The surface this binder covers on the minor capsid protein of Salinicoccus roseus has two neighbouring parts: the end of a helix with the largely polar loop that follows it, and a longer helix bearing aromatic, aliphatic and polar side chains.

The target sequence: MFVESLVNHINANTDLNVSMNIRTEDSVLLRIAPSSPDPFNMDMQHSKNFSFQILTKHSNQFLAYSWIEQISQLLHGLSYSDIQDDDYNLIVLEETTSPNFVETNSSNQHIYTAIYNAEIIRK

The binder is an antibody Fv, numbered sequentially along each chain, and starts as: VH: QVQLVESGGVVVQPGGSLRLSCAASGFTFSDHVMHWVRQAPGKGLEWVSLIYRGRNIAHYSDSVKGRFTISRDNSKNSLYLQMNSLRTEDTALYYCAKGRAEPGSPNAMDAWGQGTLVTVSS VL: QSVLTQPPSASGTPGQRVTISCSGSSAIYEYLDVNWYQHLPGTAPKLLIYSNNKRPSGVPDRFSGSKSGTSASLAISGLQSEDEADYYCAAYDYFFGYVFGGGTKLTVL

The two are predicted to dock like this:
């Protein structure tokens, strides 16, 4: 899946270990946004869009913010050929919600989020 | 056992160019951030550059930005430093160093080569 | 420009405890991990402490690190003659890069 190729690219070019699994420890989560309007429609004649959310959480608030800023900086500098995926090419990646504070949870972990929209096209 | 072997250090004139190499063995090279660090005669350690395992992100000290380019070939377990517009203050012993792959401090340099000497003089 | 400041020298006698300080010039250093390196003349540098206070395999427990605010400290207990070396603190941030302190020459008297 294209989203797995995106996660691999982030992990290869940051200090982070992004996963799609929710964890209790300090971590970085990438998940497909719940209200994505066009989930993986495989129309050969049209591009498609999906949205995804980054959530960072860390007991050190500066690090939770630094982590999401590393991802934001990497994704702003992204060129179309940087993501190697067998099935899809990236057309555009847009940060639709810039890094912002969400909450401090009951385990004293500080949480930040950002939201992106990716437009991809089948090879 | 981890080994890092630098090569390519020679005497070169100011304004010249030089490429350093570092051959790595005894670990999975493609899993690690790699660094160049230098030490000028009579001076302390100075970090020069690093490159991430994905190769898209590299960082440079201000003293070398725009003149030096770090690169890596994961298939050959090799790290490189292209040095252009060399100045006499670039004279130093240049070390190749391996970052840790573990959580906590991924850029702590836990293995170092013996260094290769670059001398920039007229 | 961010700077890590160390005393240029330190000394002690065998068996003593010696500390080497490392002070960050910017408030950002409160949040960054500090690493320590030992550099014996004629050899490659060696990682002594990472993540402020953790020892790599093979580093004796008489070496310890600590951090408070923007300042870090390396302590060497039971000082030995082979501990005579240069010691460097260092910190890393993804955005401004890697910085070494100026180094401290430790003399064992």
């Amino acid at each position: 899946m294209f989203v797995e190729s995106l996660v691999n690219h982030i992990n290869a070019n940051t200090d982070l270990n992004v996963s799609m699994n929710i964890r209790t420890e300090d971590s970085v989560l990438l998940r497909i946004a719940p209200s994505s309007p066009d989930p993986f429609n495989m129309d050969m004649q049209h591009s498609k869009n999906f949205s995804f959310q980054i959530l960072t959480k860390h007991s050190n608030q500066f690090l939770a913010y630094s982590w999401i800023e590393q991802i934001s900086q990497l994704l702003h500098g992204l060129s179309y050929s940087d993501i190697q995926d067998d099935d899809y090419n990236l057309i555009v990646l847009e940060e639709t919600t810039s890094p912002n504070f969400v909450e401090t949870n009951s385990s004293n972990q500080h949480i930040y989020t950002a939201i992106y929209n990716a437009e991809i096209i089948r090879k | 056992q981890v080994q890092l072997v630098e090569s390519g250090g020679v005497v070169v004139q100011p304004g010249g160019s030089l490429r350093l190499s570092c051959a790595a063995s005894g670990f999975t090279f493609s899993d690690h951030v790699m660094h160049w660090v230098r030490q000028a005669p009579g001076k302390g350690l100075e970090w020069v550059s690093l490159i991430y395992r994905g190769r898209n992100i590299a960082h440079y000290s201000d003293s070398v930005k725009g003149r030096f380019t770090i690169s890596r070939d994961n298939s050959k377990n090799s790290l490189y430093l292209q040095m252009n517009s060399l100045r006499t203050e670039d004279t130093a012993l240049y070390y190749c160093a391996k970052g840790r792959a573990e959580p906590g401090s991924p850029n702590a340099m836990d293995a170092w080569g013996q260094g290769t000497l670059v001398t920039v003089s007229s | 420009q961010s700077v890590l400041t160390q005393p240029p020298s330190a000394s002690g006698t065998p068996g003593q405890r010696v500390t080497i300080s490392c002070s960050g010039s910017s408030a950002i250093y409160e949040y960054l991990d500090v690493n320590w390196y030992q550099h014996l003349p004629g050899t490659a540098p060696k990682l002594l402490i990472y993540s402020n206070n953790k020892r790599p395999s093979g580093v004796p427990d008489r070496f310890s690190g600590s951090k408070s605010g923007t300042s870090a400290s390396l302590a060497i207990s039971g000082l030995q003659s082979e501990d005579e070396a240069d010691y460097y603190c260092a910190a890393y941030d993804y955005f401004f890069g890697y910085v070494f302190g100026g180094g401290t020459k430790l003399t064992v008297l």

All structures and binding effects described here are computed, not measured. Binder residues carry a heavy-chain or light-chain label, and unlabelled residues belong to the target. At the outset, CDR-H2 lies along Asn11 to Asp15, while the light chain meets Phe62, Glu69, Gln70 and Gln73. Each candidate is made from the best design so far, the template, and compared with it.

The first candidate carries heavy-chain G104Y, replacing a CDR-H3 glycine that has no steady contact with the target. It scores above the starting design and becomes the template. The new residue forms a backbone-to-backbone hydrogen bond with Asp15, bonds to the backbone of Asn17, and packs against Leu16, Asn17 and Trp67. The ring probably helps by covering surface that glycine cannot reach.

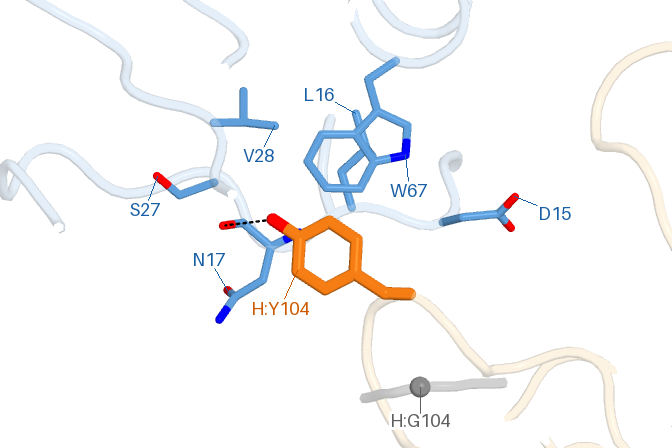
Heavy-chain G104Y near Asp15, Leu16, Asn17 and Trp67, with the old side chain overlaid in gray, the new one in orange and target residues in blue. In every panel, a dashed line is a polar contact in that particular model; some don't hold up in repeat predictions, and the text doesn't count them.

Heavy-chain N56Y replaces a CDR-H2 asparagine that rests on His9 and Asn13 and hydrogen-bonds to Asn13 and Asp82. The swap is predicted to be harmless but brings no gain, so the template stays. Tyrosine keeps these contacts and adds packing on Asp82, apparently doing much the same job.

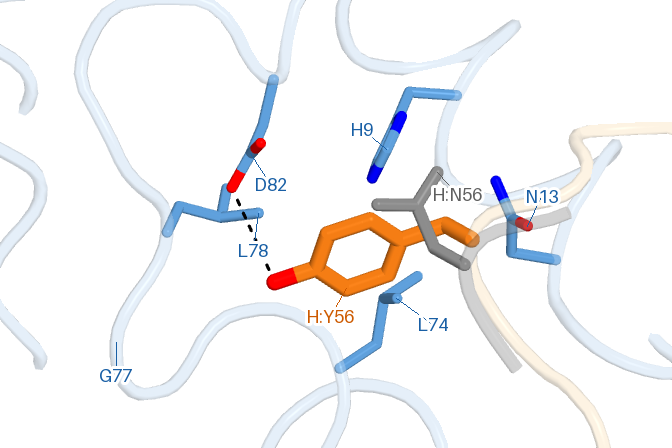
Heavy-chain N56Y beside His9, Asn13 and Asp82.

The next candidate combines heavy-chain R55G, N56Y and I57M with light-chain Y31A. The arginine only grazes Asn13, the asparagine sits as before, the isoleucine meets Asn13 and Leu74, and the tyrosine lies on Asn60 and Phe62. The modelled interaction gets stronger, and all four swaps are kept. Heavy-chain Tyr56 now reaches Leu74 and Leu78, methionine preserves the isoleucine's contacts, and alanine touches Leu63. Altered neighbours may let the ring settle against the leucines, though no single swap can be credited.

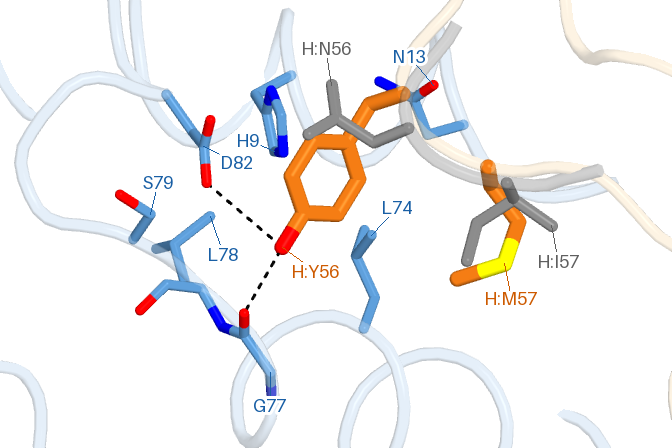
Heavy-chain N56Y and I57M with Asn13, Leu74, Leu78 and Asp82.

Heavy-chain Y56I replaces that ring, alongside light-chain A31Y and Y94H, where the alanine touches Leu63 and the tyrosine meets Asn13, Thr14 and Gln70. The result is a predicted loss. Isoleucine misses His9 and both leucines, the restored light-chain Tyr31 returns to Asn60 and Phe62, and histidine bonds to Ser66 instead of the Asn13 backbone. Reduced nonpolar packing is one plausible cause.

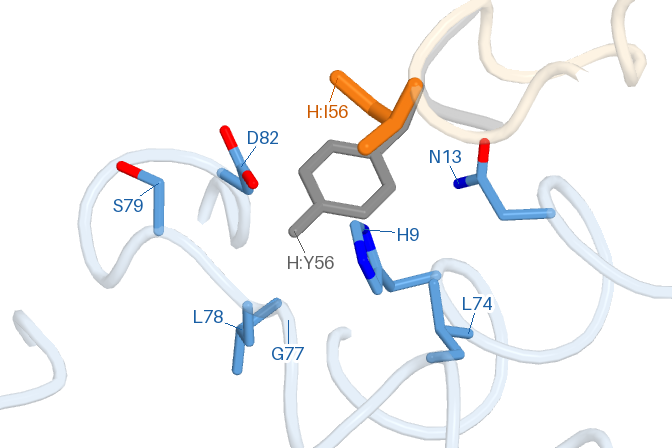
Heavy-chain Y56I near His9, Leu74 and Leu78.

Four heavy-chain swaps come together in Y56N, A58S, Y104G and P106A. The tyrosines cover the Leu74 and Trp67 patches respectively, the proline rests on Asp15, and the alanine makes no lasting contact. This candidate scores far below the template. Asparagine gives up the leucines, and none of the other new residues holds the target. Removing heavy-chain Tyr104, which helps on its own, probably explains much of the drop.

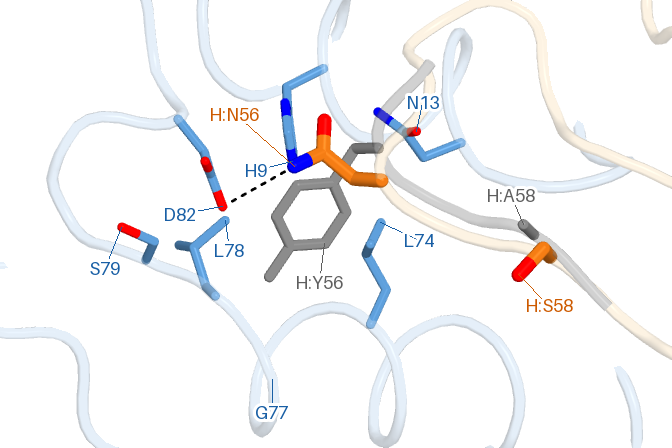
Heavy-chain Y56N and A58S, shown with His9, Asn13, Leu74 and Asp82.

Heavy-chain Y52D and P103V are tried with light-chain Y92S. Heavy-chain Tyr52 lies across Asn13, Thr14 and Asp15 and bonds to the last, the proline touches Asn17, and light-chain Tyr92 brushes Asp15. A large predicted loss follows. The binder cannot be placed reliably, so its new contacts are unknown. Trading a ring for a negative charge beside Asp15 could both remove packing and introduce repulsion.

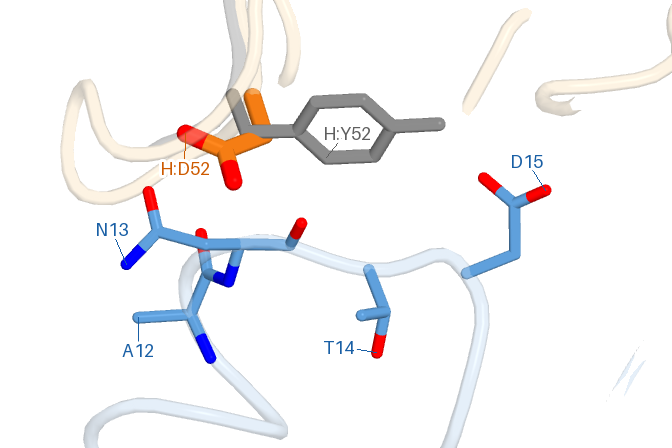
Heavy-chain Y52D laid onto the earlier pose, beside Asn13, Thr14 and Asp15.

Another candidate brings heavy-chain V33T, P106A and N107H. The CDR-H1 valine has no steady partner, while the proline packs against Asp15 and the asparagine hydrogen-bonds to it. Together the swaps are expected to help, and they enter the template. Histidine and alanine each touch and bond to Asp15, the alanine through its backbone. The backbones of heavy-chain Tyr104 and Ser105 add bonds to it, although heavy-chain Tyr52 loses its own, and threonine stays out of contact. CDR-H3 seems to cup the carboxylate with more hydrogen-bond donors.

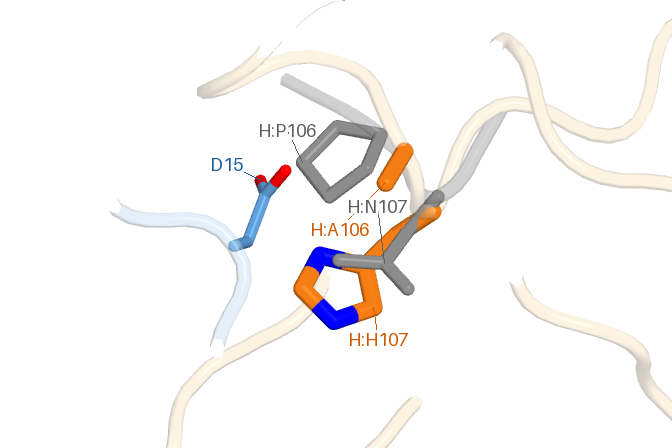
Heavy-chain P106A and N107H around Asp15.

Heavy-chain G55N, Y56M, Y104Q and A106R change a glycine whose backbone bonds to Asn13, the rings on Leu74 and Trp67, and the alanine on Asp15. The modelled interaction gets much weaker. No dependable arrangement of the complex emerges. Losing both rings is a likely cause, and arginine may crowd the loop despite a charge that complements Asp15.

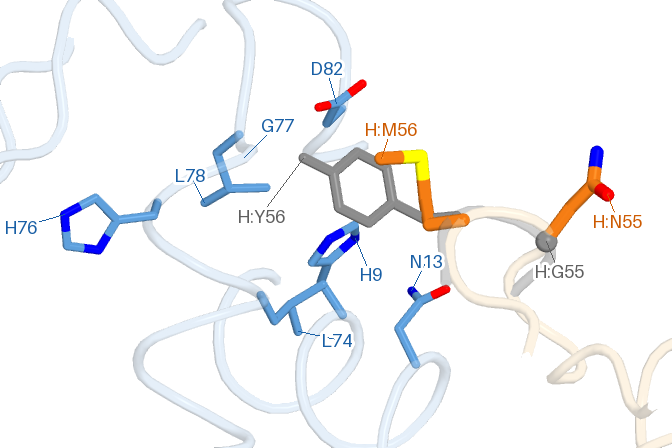
Heavy-chain Y56M and G55N, shown with His9, Asn13, Leu74 and Leu78.

In CDR-H2, heavy-chain R53Y and G55L replace an arginine bonded to the backbones of Asn11 and Ala12, and the glycine bonded to Asn13. The pair is predicted to be very harmful. Tyrosine still rests on Ala12, but leucine hardly reaches Asn13, and those hydrogen bonds vanish. The new side chains may distort a turn that fits closely over the helix end.

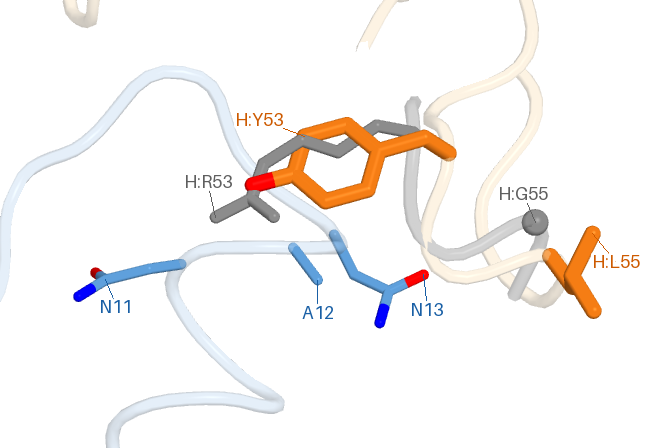
Heavy-chain R53Y and G55L beside Asn11, Ala12 and Asn13.

Light-chain Y98T shrinks a CDR-L3 residue with no steady target contact. The candidate scores about level with the template and is set aside. Threonine makes no contact either, which suggests that the ring is dispensable.

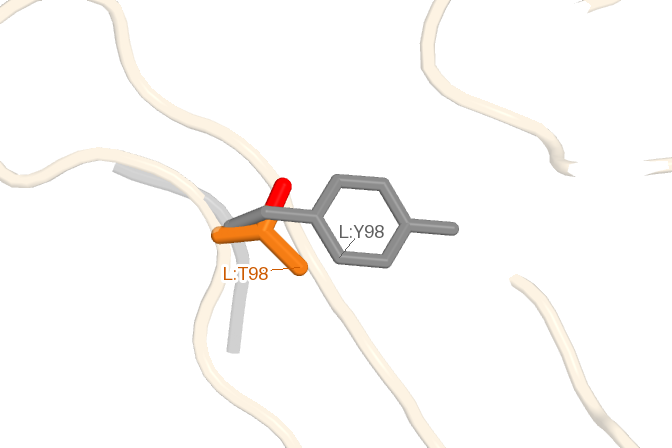
Light-chain Y98T, with no target residue near enough to draw.

Light-chain Y98T is then paired with heavy-chain A58G, at another position without a target partner. This yields a predicted gain, and both swaps carry forward. Neither new residue engages the target, and heavy-chain Met57 loses its bond to Asn13 and its packing on Leu74, so the contacts do not explain the result. Since the threonine alone is neutral, the glycine or the pairing seems responsible, perhaps through backbone freedom.

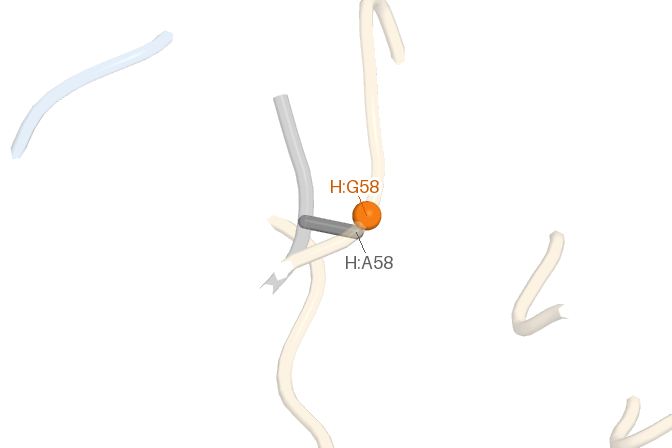
Heavy-chain A58G, with no target residue near enough to draw.

Heavy-chain Y56F removes the hydroxyl from a tyrosine now bonded to Asp82 and the Gly77 backbone, while light-chain I28T alters a contact with Phe62. The modelled interaction is essentially unchanged, and the template stands. Phenylalanine loses those bonds but keeps all the packing, and threonine still meets Phe62. The hydroxyl appears to add little, possibly because water serves its partners equally well.

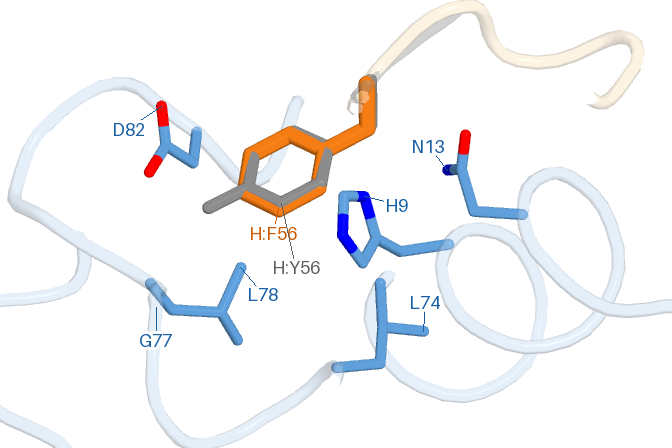
Heavy-chain Y56F among His9, Leu74, Gly77, Leu78 and Asp82.

Heavy-chain Y52F and light-chain Y92F also remove hydroxyls, from the ring spanning Asn13 to Asp15 and from one without a steady contact. Neither gain nor loss is predicted, and the swaps are not kept. Heavy-chain Phe52 covers the same stretch, suggesting that the ring is what counts. Heavy-chain His107 lets go of Asp15, perhaps offset by added light-chain packing.

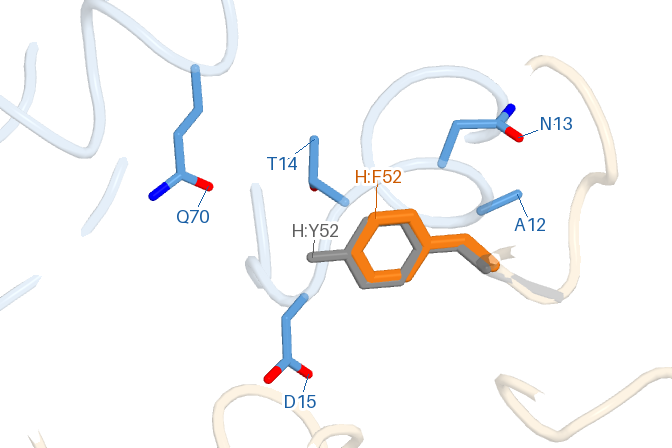
Heavy-chain Y52F along Asn13, Thr14 and Asp15.

Heavy-chain P103Q and Y104V join light-chain Y94T. The proline touches Asn17, the adjacent tyrosine spans Asp15 to Asn17 and Trp67, and the light-chain tyrosine lies on Gln70 and Gln73. These swaps are expected to hurt badly. Glutamine bonds to the backbones of Asn11, Thr14 and Leu16, and threonine to Ser66, but valine finds no stable contact and heavy-chain Tyr56 leaves the leucines. New hydrogen bonds apparently fail to repay the lost aromatic packing.

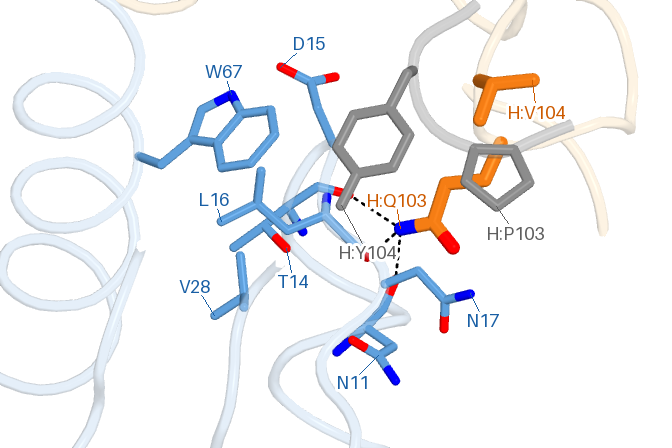
Heavy-chain P103Q and Y104V with Asn11, Thr14, Leu16 and Trp67.

Light-chain F95L replaces a ring lying on Phe62, Tyr65, Ser66 and Glu69 of the longer helix. It is predicted to be harmless, with no benefit, and the template is retained. Leucine packs against Ser66, Glu69 and Gln70, so an aliphatic side chain seems adequate here.

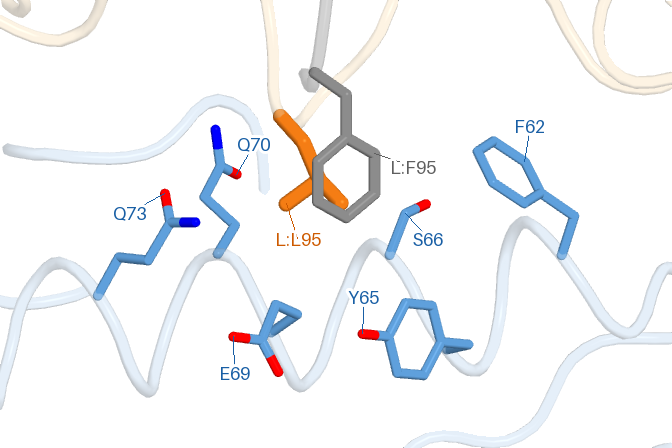
Light-chain F95L beside Phe62, Tyr65, Ser66, Glu69 and Gln70.

Heavy-chain Y56W and Y104W enlarge the rings on the Leu74 and Trp67 patches, and light-chain I28L reshapes a contact with Phe62. The candidate scores below the template. Heavy-chain Trp56 retains its patch and leucine still meets Phe62, but heavy-chain Trp104 merely skims Asp15. The likeliest explanation is that the larger indole does not fit where tyrosine sits against Leu16, Asn17 and Trp67.

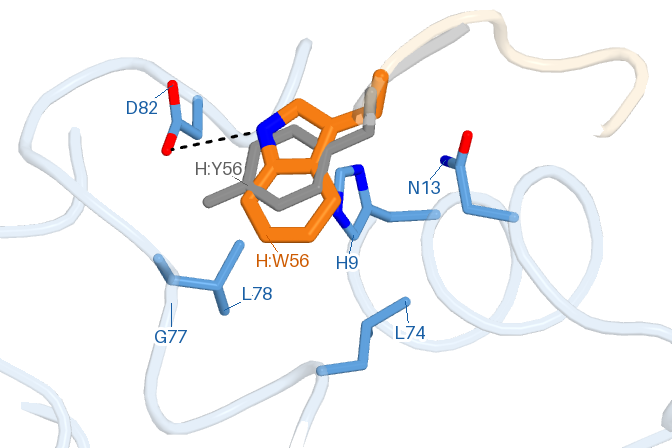
Heavy-chain Y56W with His9, Leu74, Leu78 and Asp82.

Heavy-chain R53L, G55I and Y56W are combined with light-chain D93L. The outgoing residues contact Ala12, Asn13, the Leu74 patch and Phe62, respectively. The predicted loss is large. Heavy-chain Leu53 keeps the Ala12 contacts, but heavy-chain Ile55 and light-chain Leu93 disengage, and tryptophan misses Leu78, Asp82 and the bond to Asn13. Because tryptophan keeps those contacts when its neighbour is glycine, the branched isoleucine may be displacing the turn.

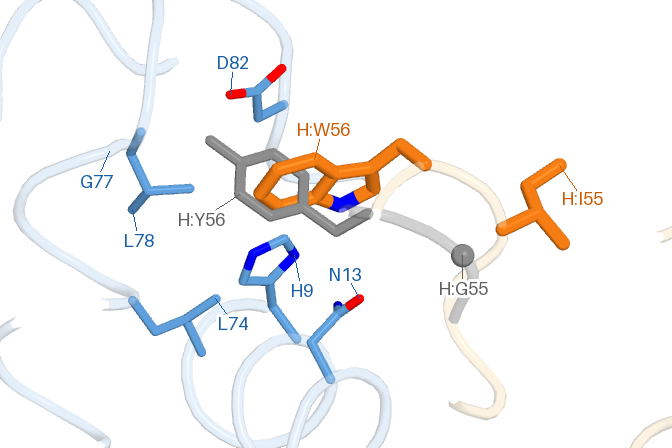
Heavy-chain Y56W and G55I near His9, Asn13, Leu78 and Asp82.

The best design overall carries heavy-chain V33T, R55G, N56Y, I57M, A58G, G104Y, P106A and N107H with light-chain Y31A and Y98T. It scores far above the start, and its interface is predicted with confidence.

Its sequence: VH: QVQLVESGGVVVQPGGSLRLSCAASGFTFSDHTMHWVRQAPGKGLEWVSLIYRGGYMGHYSDSVKGRFTISRDNSKNSLYLQMNSLRTEDTALYYCAKGRAEPYSAHAMDAWGQGTLVTVSS VL: QSVLTQPPSASGTPGQRVTISCSGSSAIYEALDVNWYQHLPGTAPKLLIYSNNKRPSGVPDRFSGSKSGTSASLAISGLQSEDEADYYCAAYDYFFGTVFGGGTKLTVL

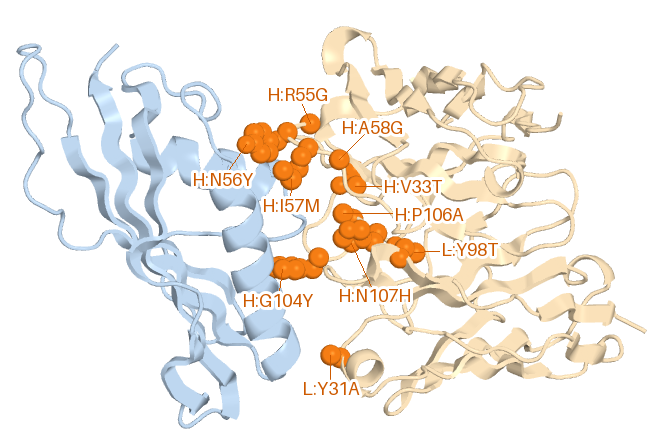
The final complex, with the target in pale blue, the binder in pale orange and side chains that differ from the start as orange spheres.

The predictions favor a binder that grips the stretch from Ala12 to Asn17 with hydrogen bonds and flanks it with aromatic rings. The clearest preference is for tyrosine at heavy-chain 104, against Leu16, Asn17 and Trp67. Tyrosine or phenylalanine suits heavy-chain 52, over Asn13 to Asp15, and heavy-chain 56, where the ring can reach Leu74 and Leu78. Evidence from combined swaps supports glycine at heavy-chain 55 and 58, and alanine and histidine at heavy-chain 106 and 107 around Asp15. The light chain covers the longer helix and tolerates threonine at position 28 or leucine at 95, while tyrosine at light-chain 94 is replaced only in candidates that score lower.

The changes to avoid, all inferred from candidates with several swaps, are a smaller side chain or tryptophan at heavy-chain 104, bulk at heavy-chain 55, an acid at heavy-chain 52 beside Asp15, and giving up aromatic packing in exchange for extra hydrogen bonds.